A nanobody against a Neglectibacter Hpt domain

A phenylalanine on one of the target's helices lay at the heart of the site, in a hydrophobic patch bordered by charged and amide side chains. The target was an Hpt domain-containing protein from Neglectibacter, possibly a single domain of it, and the binder was a 123-residue nanobody. Nothing here was measured; every structure and outcome was computed.

Target sequence: MDLKSCYTAFGGDYEEVLGRLYSEKLVKKFLLKFLEDKSFEAMVQAWKEGNGEEAFRMAHTLKGVCQNLGIARLGASGAKLSDLFRGGTIPPESGAVIAAAEEEYAQTRQAIETYRAETENL

Starting nanobody: QVQLQESGGGLVQAGGSLRLSCTASGRTSGISFSGWFRQAPGKDREFVAAILYVLGWTDNAGSVKGRFTISRDNAKNTVYLQMNSLKPEDTAVYYCAAFKGPVDYDDPGEQYWGQGTQVTVSS

The two are predicted to dock like this:
């Protein structure tokens, strides 16, 4: 799996991010750091605890990370969740949006992990 | 619409240190990635260091790893390059760059470059 195919697998925009991050080498390095990011898990935990202010902060961070890295599909869900949680609210529909985002997050991590495993072993 | 101004360059002895600054002005919202690049006479411009703003993630070129550190002060719209253990081969014009996401669909996002600051390391 090359880097472009990794982006296709998680619904990202490879050409856009390549144009912003100067080189494929930098895109790769920062994409791999996404596996260390805890924004999604922190957002879900805050949502479970009813902490709308923290859920907003983490959704907003997730949106920003995804926008910077060209993770378009998950980033769109992060933006939607950021809007839903704005002002510290937790609307009833947020659970369905989180469930969809959980699937997108798992797909994103799986693609990046597969890419890392294939690149680091070669 | 974005202006970048480098400062802090100059002449320094080998083994010395310099700190470069890059201050952004104008319409700076949306900048999420900045870097330092350098160009020695007769050579292509090369990557030195980069910072992704969201969580302060950084990367350095292998030739400067452990010697140069990029950092950012959000309140001042300023990115720094701390250069330690300088060597004559670090002599170059150093350029700051800042990057926004795409603002139109014809090209990748917007790139802004400073005018450059000269760093000269004598033996």
């Amino acid at each position: 799996m090359d880097l472009k195919s990794c982006y296709t697998a998680f619904g990202g925009d490879y050409e856009e991010v390549l144009g912003r991050l100067y080189s494929e080498k930098l895109v790769k390095k920062f994409l791999l750091k996404f596996l260390e990011d805890k924004s999604f898990e922190a957002m879900v935990q805050a949502w479970k605890e009813g902490n709308g202010e923290e859920a907003f902060r983490m959704a907003h961070t997730l949106k920003g990370v995804c926008q910077n890295l060209g993770i378009a599909r998950l980033g769109a869900s992060g933006a939607k969740l950021s809007d839903l949680f704005r002002g510290g609210t937790i609307p009833p529909e947020s659970g369905a949006v989180i469930a969809a985002a959980e699937e997108e997050y798992a797909q994103t991590r799986q693609a990046i992990e597969t890419y890392r495993a294939e690149t680091e072993n070669l | 619409q974005v202006q970048l101004q480098e400062s802090g360059g100059g002449l320094v002895q080998a083994g010395g240190s310099l700190r470069l600054s890059c201050t952004a002005s104008g319409r700076t919202s949306g900048i999420s990635f900045s870097g330092w690049f350098r160009q020695a006479p007769g050579k292509d411009r090369e990557f030195v260091a980069a910072i992704l703003y969201v969580l302060g993630w950084t990367d350095n070129a292998g030739s400067v790893k452990g010697r140069f550190t990029i950092s950012r002060d959000n309140a001042k719209n300023t990115v720094y390059l701390q250069m330690n253990s300088l060597k004559p081969e670090d002599t170059a014009v150093y350029y700051c760059a800042a990057f926004k996401g795409p603002v139109d669909y014809d090209d990748p996002g917007e790139q802004y470059w400073g005018q450059g600051t000269q760093v000269t390391v004598s033996s």

Numbering ran sequentially along each chain, with no antibody scheme. In the starting model, the binder's Phe33 (CDR1), Leu52 and Trp57 (both CDR2) gathered around that phenylalanine, target Phe30. Binder Val54 and Leu55 rested on target Val65, binder Ser32 hydrogen-bonded to target Asn68, and binder Asp59 formed a salt bridge with target Lys29.

Round 1 tried E110K in CDR3, and in the model the variant looked like a far better binder than the starting design. Neither the glutamate nor the lysine held a steady contact with the target, so the contacts did not explain the gain. The E110K variant became the working design.

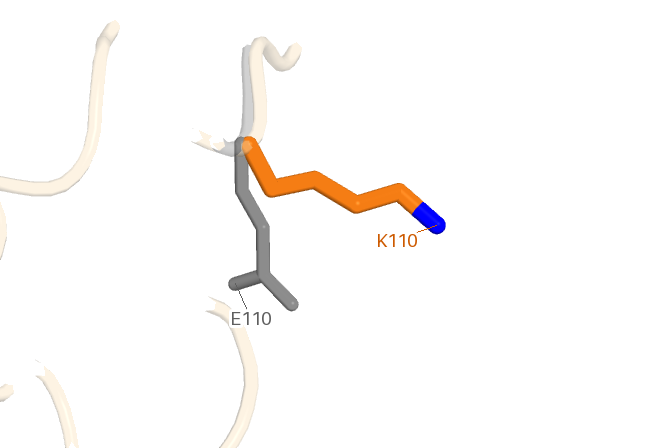
E110K, with the old side chain gray and the new one orange; target residues, blue in close-ups, were too distant to draw here. In every panel, a dashed line is a polar contact in that particular model; a bond that most other predictions lack is treated as absent in the text.

Round 2, G101K in CDR3, gave a large loss in predicted affinity. The glycine had only grazed target Arg20. The lysine hydrogen-bonded to target Gln67, and binder Trp57 picked up target Phe34, but binder Pro102 came away from target Arg20 and Gln67. The new bond may not have paid for disturbing the proline. The change was dropped.

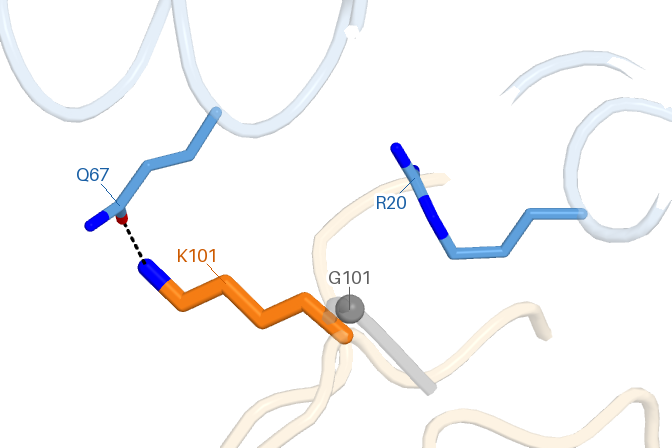
G101K with target Arg20 and Gln67.

In round 3, predicted affinity for the CDR3 variant G109T went down. The glycine had brushed target Arg20, whereas the threonine found no lasting partner, although binder Leu55 gained contact with target Thr61. The loop may have needed glycine's backbone freedom, but the contacts gave no clear reason. Gly109 stayed.

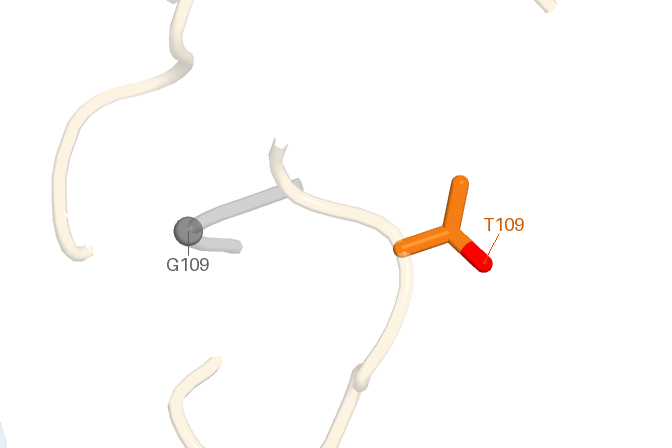
G109T, with the old binder laid onto the new pose and no target residue near enough to draw.

Carrying G101W in round 4, the nanobody was expected to bind more weakly than the working design. The tryptophan spread over target Glu16, Arg20 and Gln67, well beyond the glycine's reach, and binder Phe33 and Leu55 added contacts with target Leu26 and Thr61, respectively. Yet binder Pro102 again lost Arg20 and Gln67, suggesting that a large side chain at 101 competed with its neighbour for the same surface. The change was set aside.

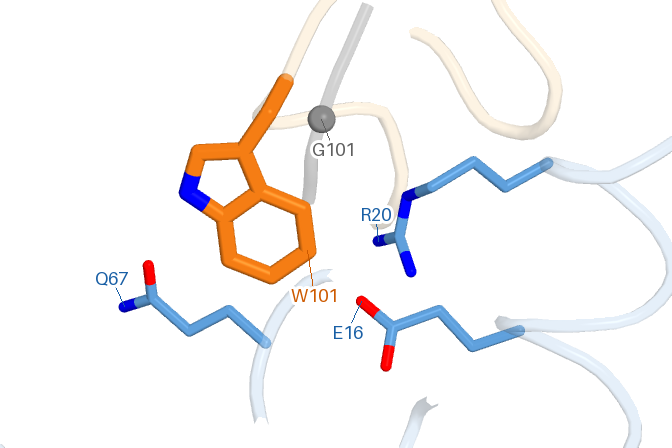
G101W with target Glu16, Arg20 and Gln67.

Round 5 combined changes in CDR2 and CDR3 as T58Q/V103A, and the modelled variant looked like a far worse binder than the working design. Glutamine at 58, like threonine, only skimmed target Phe30 and Lys33. Valine at 103 had leaned on target Gln67, and the shorter alanine lost that contact. This was a plausible cost, though neither change was tested alone. Neither was kept.

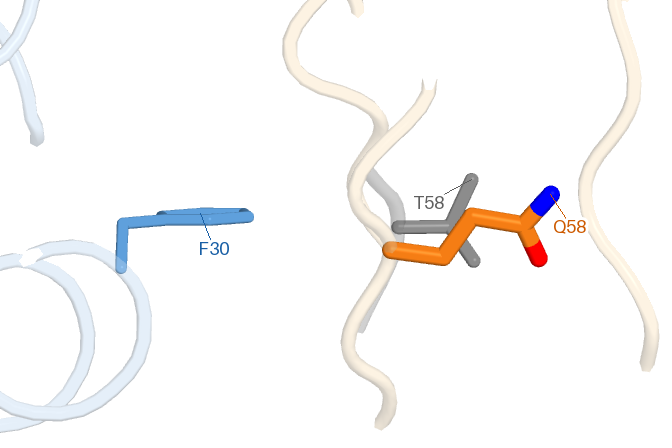
T58Q with target Phe30.

Round 6, V54L in CDR2, brought a large loss in computed affinity. The leucine lay against target Gly64 and Val65 just as the valine had, so no lost partner accounted for the result. A glycine in a helix lets a facing side chain approach the backbone closely, and the longer leucine may have fitted that close approach poorly. Val54 was retained.

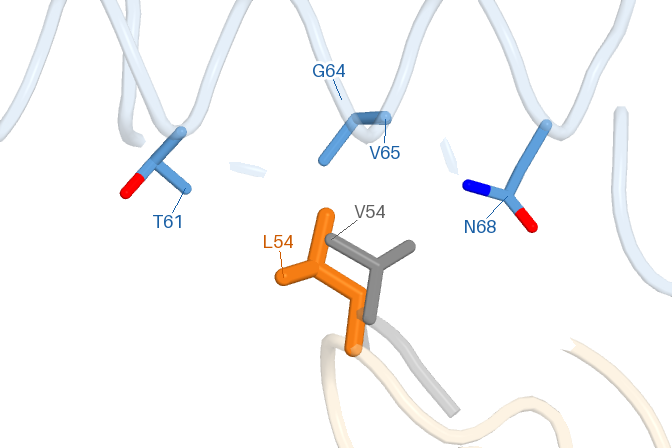
V54L with target Thr61, Gly64, Val65 and Asn68.

In round 7, predicted affinity for V54L/P102V fell sharply. Binder Leu54 again sat on target Gly64 and Val65. In CDR3, valine at 102 kept the proline's contact with target Gln67 but exchanged target Arg20 for Glu16. Since V54L alone had already cost a great deal, the round showed only that P102V did not rescue it. Both were discarded.

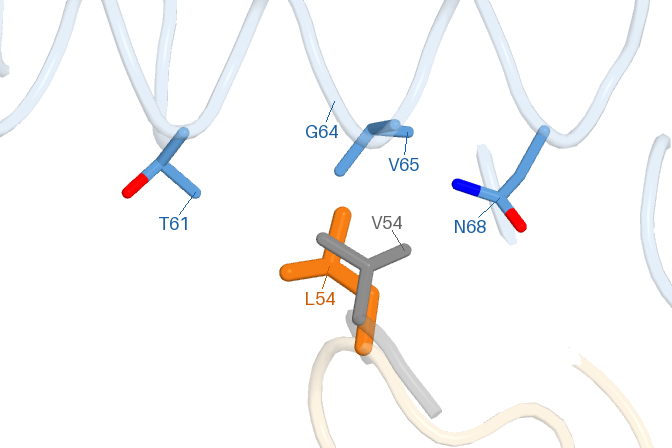
The V54L change of the pair, with target Thr61, Gly64, Val65 and Asn68.

With F99D in CDR3, the round 8 nanobody was predicted to be a weaker binder than the working design. The phenylalanine had rested against target Arg20; the aspartate stayed there and added a salt bridge. Binder Pro102 also reached target Glu16, and binder Gln111 reached target Tyr22. A carboxylate must shed water to pair up, so the bridge may have been worth less than an aromatic ring beside the arginine. Phe99 remained.

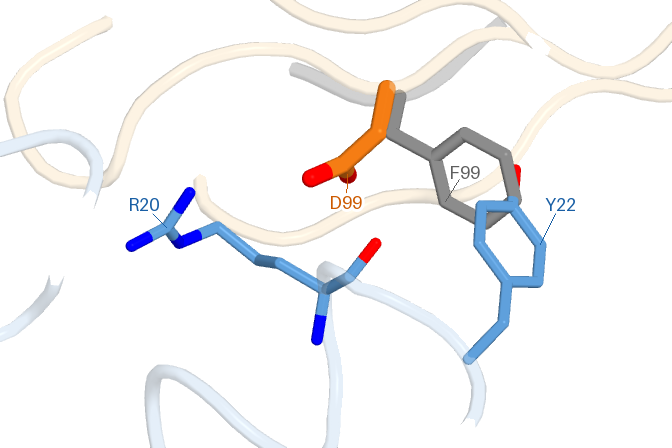
F99D with target Arg20 and Tyr22.

Round 9 introduced L55K in CDR2, and by prediction the variant looked like a better binder than the working design. The lysine preserved the leucine's contact with target Val65 and added a salt bridge to target Asp37. It seemed to suit this edge of the hydrophobic patch, offering a hydrocarbon stem to the valine and a positive tip to the acid. The working design became L55K/E110K.

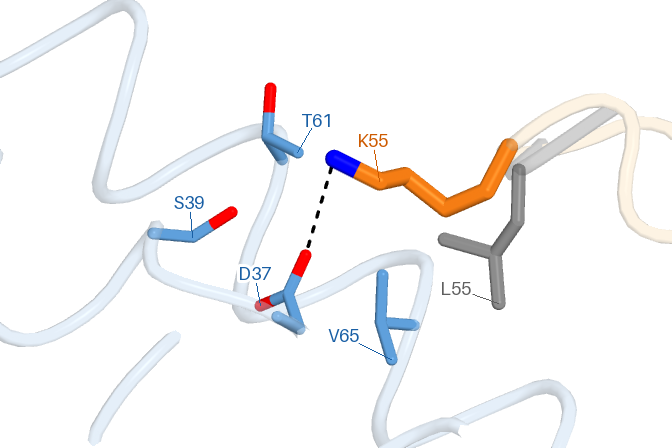
L55K with target Asp37, Ser39, Thr61 and Val65.

Round 10 tested P102V alone and returned a large loss in predicted affinity. The proline had nestled against target Arg20 and Gln67, while the valine made only glancing contact with Gln67. The two residues are similar in size, so proline's ring may have mattered by holding CDR3 in a shape that met the target. The proline was kept.

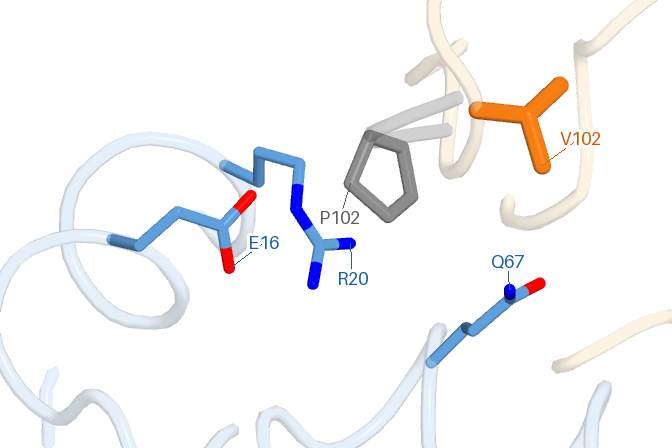
P102V with target Glu16, Arg20 and Gln67.

In round 11, computed affinity for L52I/G109R dropped steeply. Isoleucine at 52 retained the leucine's contacts with target Phe30 and Asn68, while arginine at 109 gave up the glycine's faint touch on target Arg20. Binder Trp57 also slipped off Phe30. Altered branching near that ring, or the loss of a flexible glycine as in round 3, could have been responsible, but the effects could not be separated. Neither change went forward.

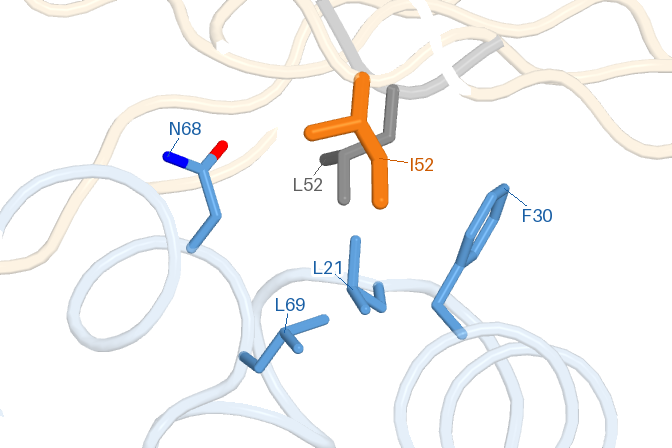
L52I with target Leu21, Phe30, Asn68 and Leu69.

Carrying P102V/V103G in round 12, the nanobody was expected to be a weaker binder than the working design. Binder Val102 lay against target Glu16 and Arg20, and Gly103 had no steady partner, so both positions had let go of target Gln67. The penalty was smaller than for P102V alone, perhaps because the glycine let the loop accommodate the valine. The pair was dropped.

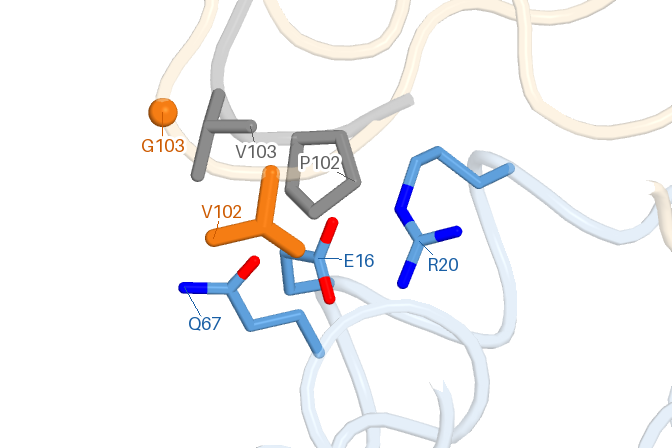
P102V/V103G with target Glu16, Arg20 and Gln67.

Round 13 tried V54E/P102W, which in the model looked like a far worse binder than the working design. The glutamate stayed on target Gly64 and Val65 but traded Asn68 for Thr61, and the tryptophan kept target Gln67 but lost Arg20. Binder Leu52 left target Phe30 and binder Phe99 left target Tyr22, although binder Trp57 gained target Phe34. Either larger side chain could have unsettled the fit, and neither was adopted.

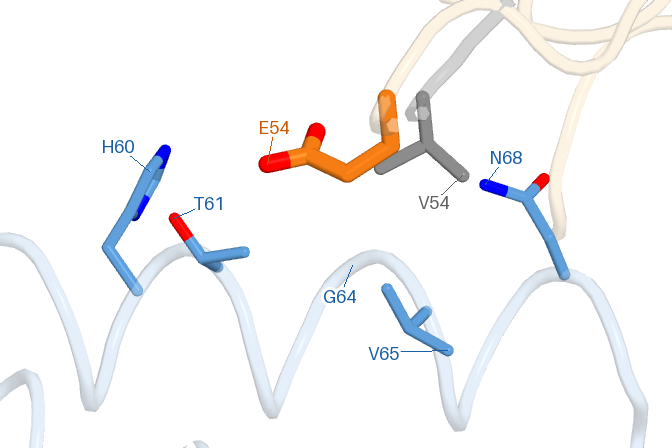
V54E with target His60, Thr61, Gly64, Val65 and Asn68.

Round 14, L52E/G101K, gave a gain in predicted affinity. Binder Glu52 kept the leucine's contact with target Phe30 and hydrogen-bonded to target Asn68. Binder Lys101 lay along target Arg20 and Gln67, which binder Pro102 gave up, and hydrogen-bonded to Gln67 and Asn68. Binder Ser32 moved its hydrogen bond from Asn68 to Arg20, and both it and binder Phe33 settled against Asn68.

G101K had fared badly in round 2, so its effect apparently depended on its surroundings. An amide both donates and accepts hydrogen bonds, and Asn68 may have let the glutamate and lysine cooperate. However, L52E was never tried alone and L55K had arrived in between, so the credit could not be assigned. Both changes joined the working design.

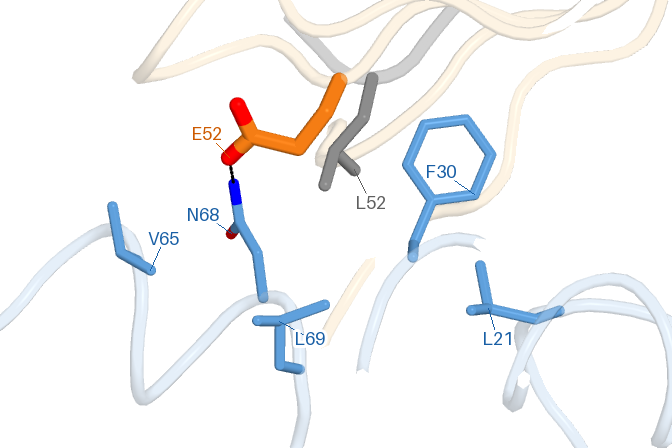
L52E with target Leu21, Phe30, Val65, Asn68 and Leu69.

In round 15, predicted affinity for A50G/F99W went far down. In CDR2, the alanine's methyl group had met target Leu26 and Phe30, whereas glycine scarcely reached Phe30. The tryptophan kept the phenylalanine's contacts with target Arg20 and Leu21, exchanged Tyr22 for Leu26, and hydrogen-bonded to the Arg20 backbone. Binder Ser32 turned its hydrogen bond back to target Asn68, and binder Lys101 lost Arg20. A gap at 50, crowding at 99, or both may have been the cause. The pair was not kept.

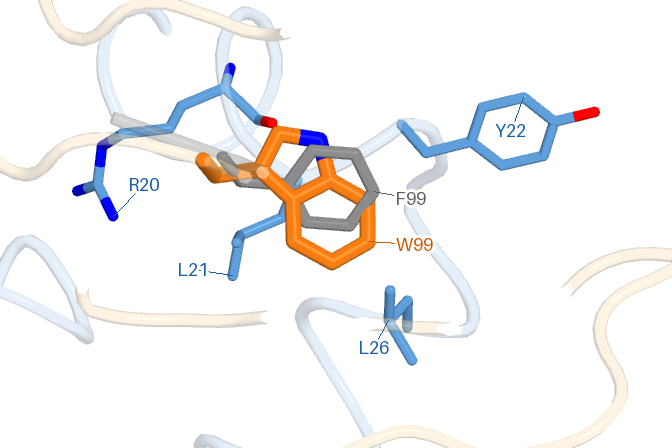
F99W with target Arg20, Leu21, Tyr22 and Leu26.

The best design overall was L52E/L55K/G101K/E110K. It was predicted to bind far better than the start, with a confidently modelled interface.

Final nanobody: QVQLQESGGGLVQAGGSLRLSCTASGRTSGISFSGWFRQAPGKDREFVAAIEYVKGWTDNAGSVKGRFTISRDNAKNTVYLQMNSLKPEDTAVYYCAAFKKPVDYDDPGKQYWGQGTQVTVSS

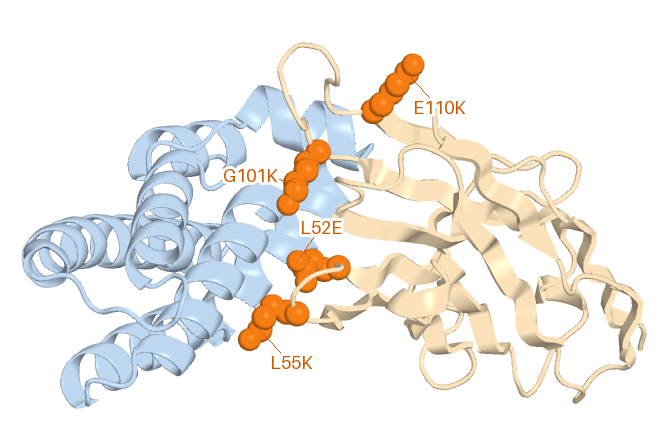
The whole final complex, with the target pale blue, the binder pale orange and the side chains that differ from the start as orange spheres.

The predictions favored a binder that covered the target's hydrophobic patch closely. Binder Phe33, Ala50 and Trp57 surrounded target Phe30, Phe99 spanned target Arg20, Leu21 and Tyr22, and Val54 fitted against target Gly64 and Val65. The binder's framework also contributed aromatics, with Phe37 and Trp113 on target Tyr22 and Phe47 on target Leu26.

Around that patch, the predictions favored complementary polar groups: binder Lys55 facing target Asp37, binder Asp59 facing target Lys29, and binder Glu52 and Lys101 together at target Asn68. They also preferred lysine to glutamate at binder position 110, despite the lack of steady contact. They disfavored leucine at 54, aspartate at 99, valine in place of Pro102, threonine in place of Gly109, and a large residue introduced at 101 by itself. An added hydrogen bond or salt bridge was no guarantee of a predicted gain, and fared best where the target surface already covered stayed covered.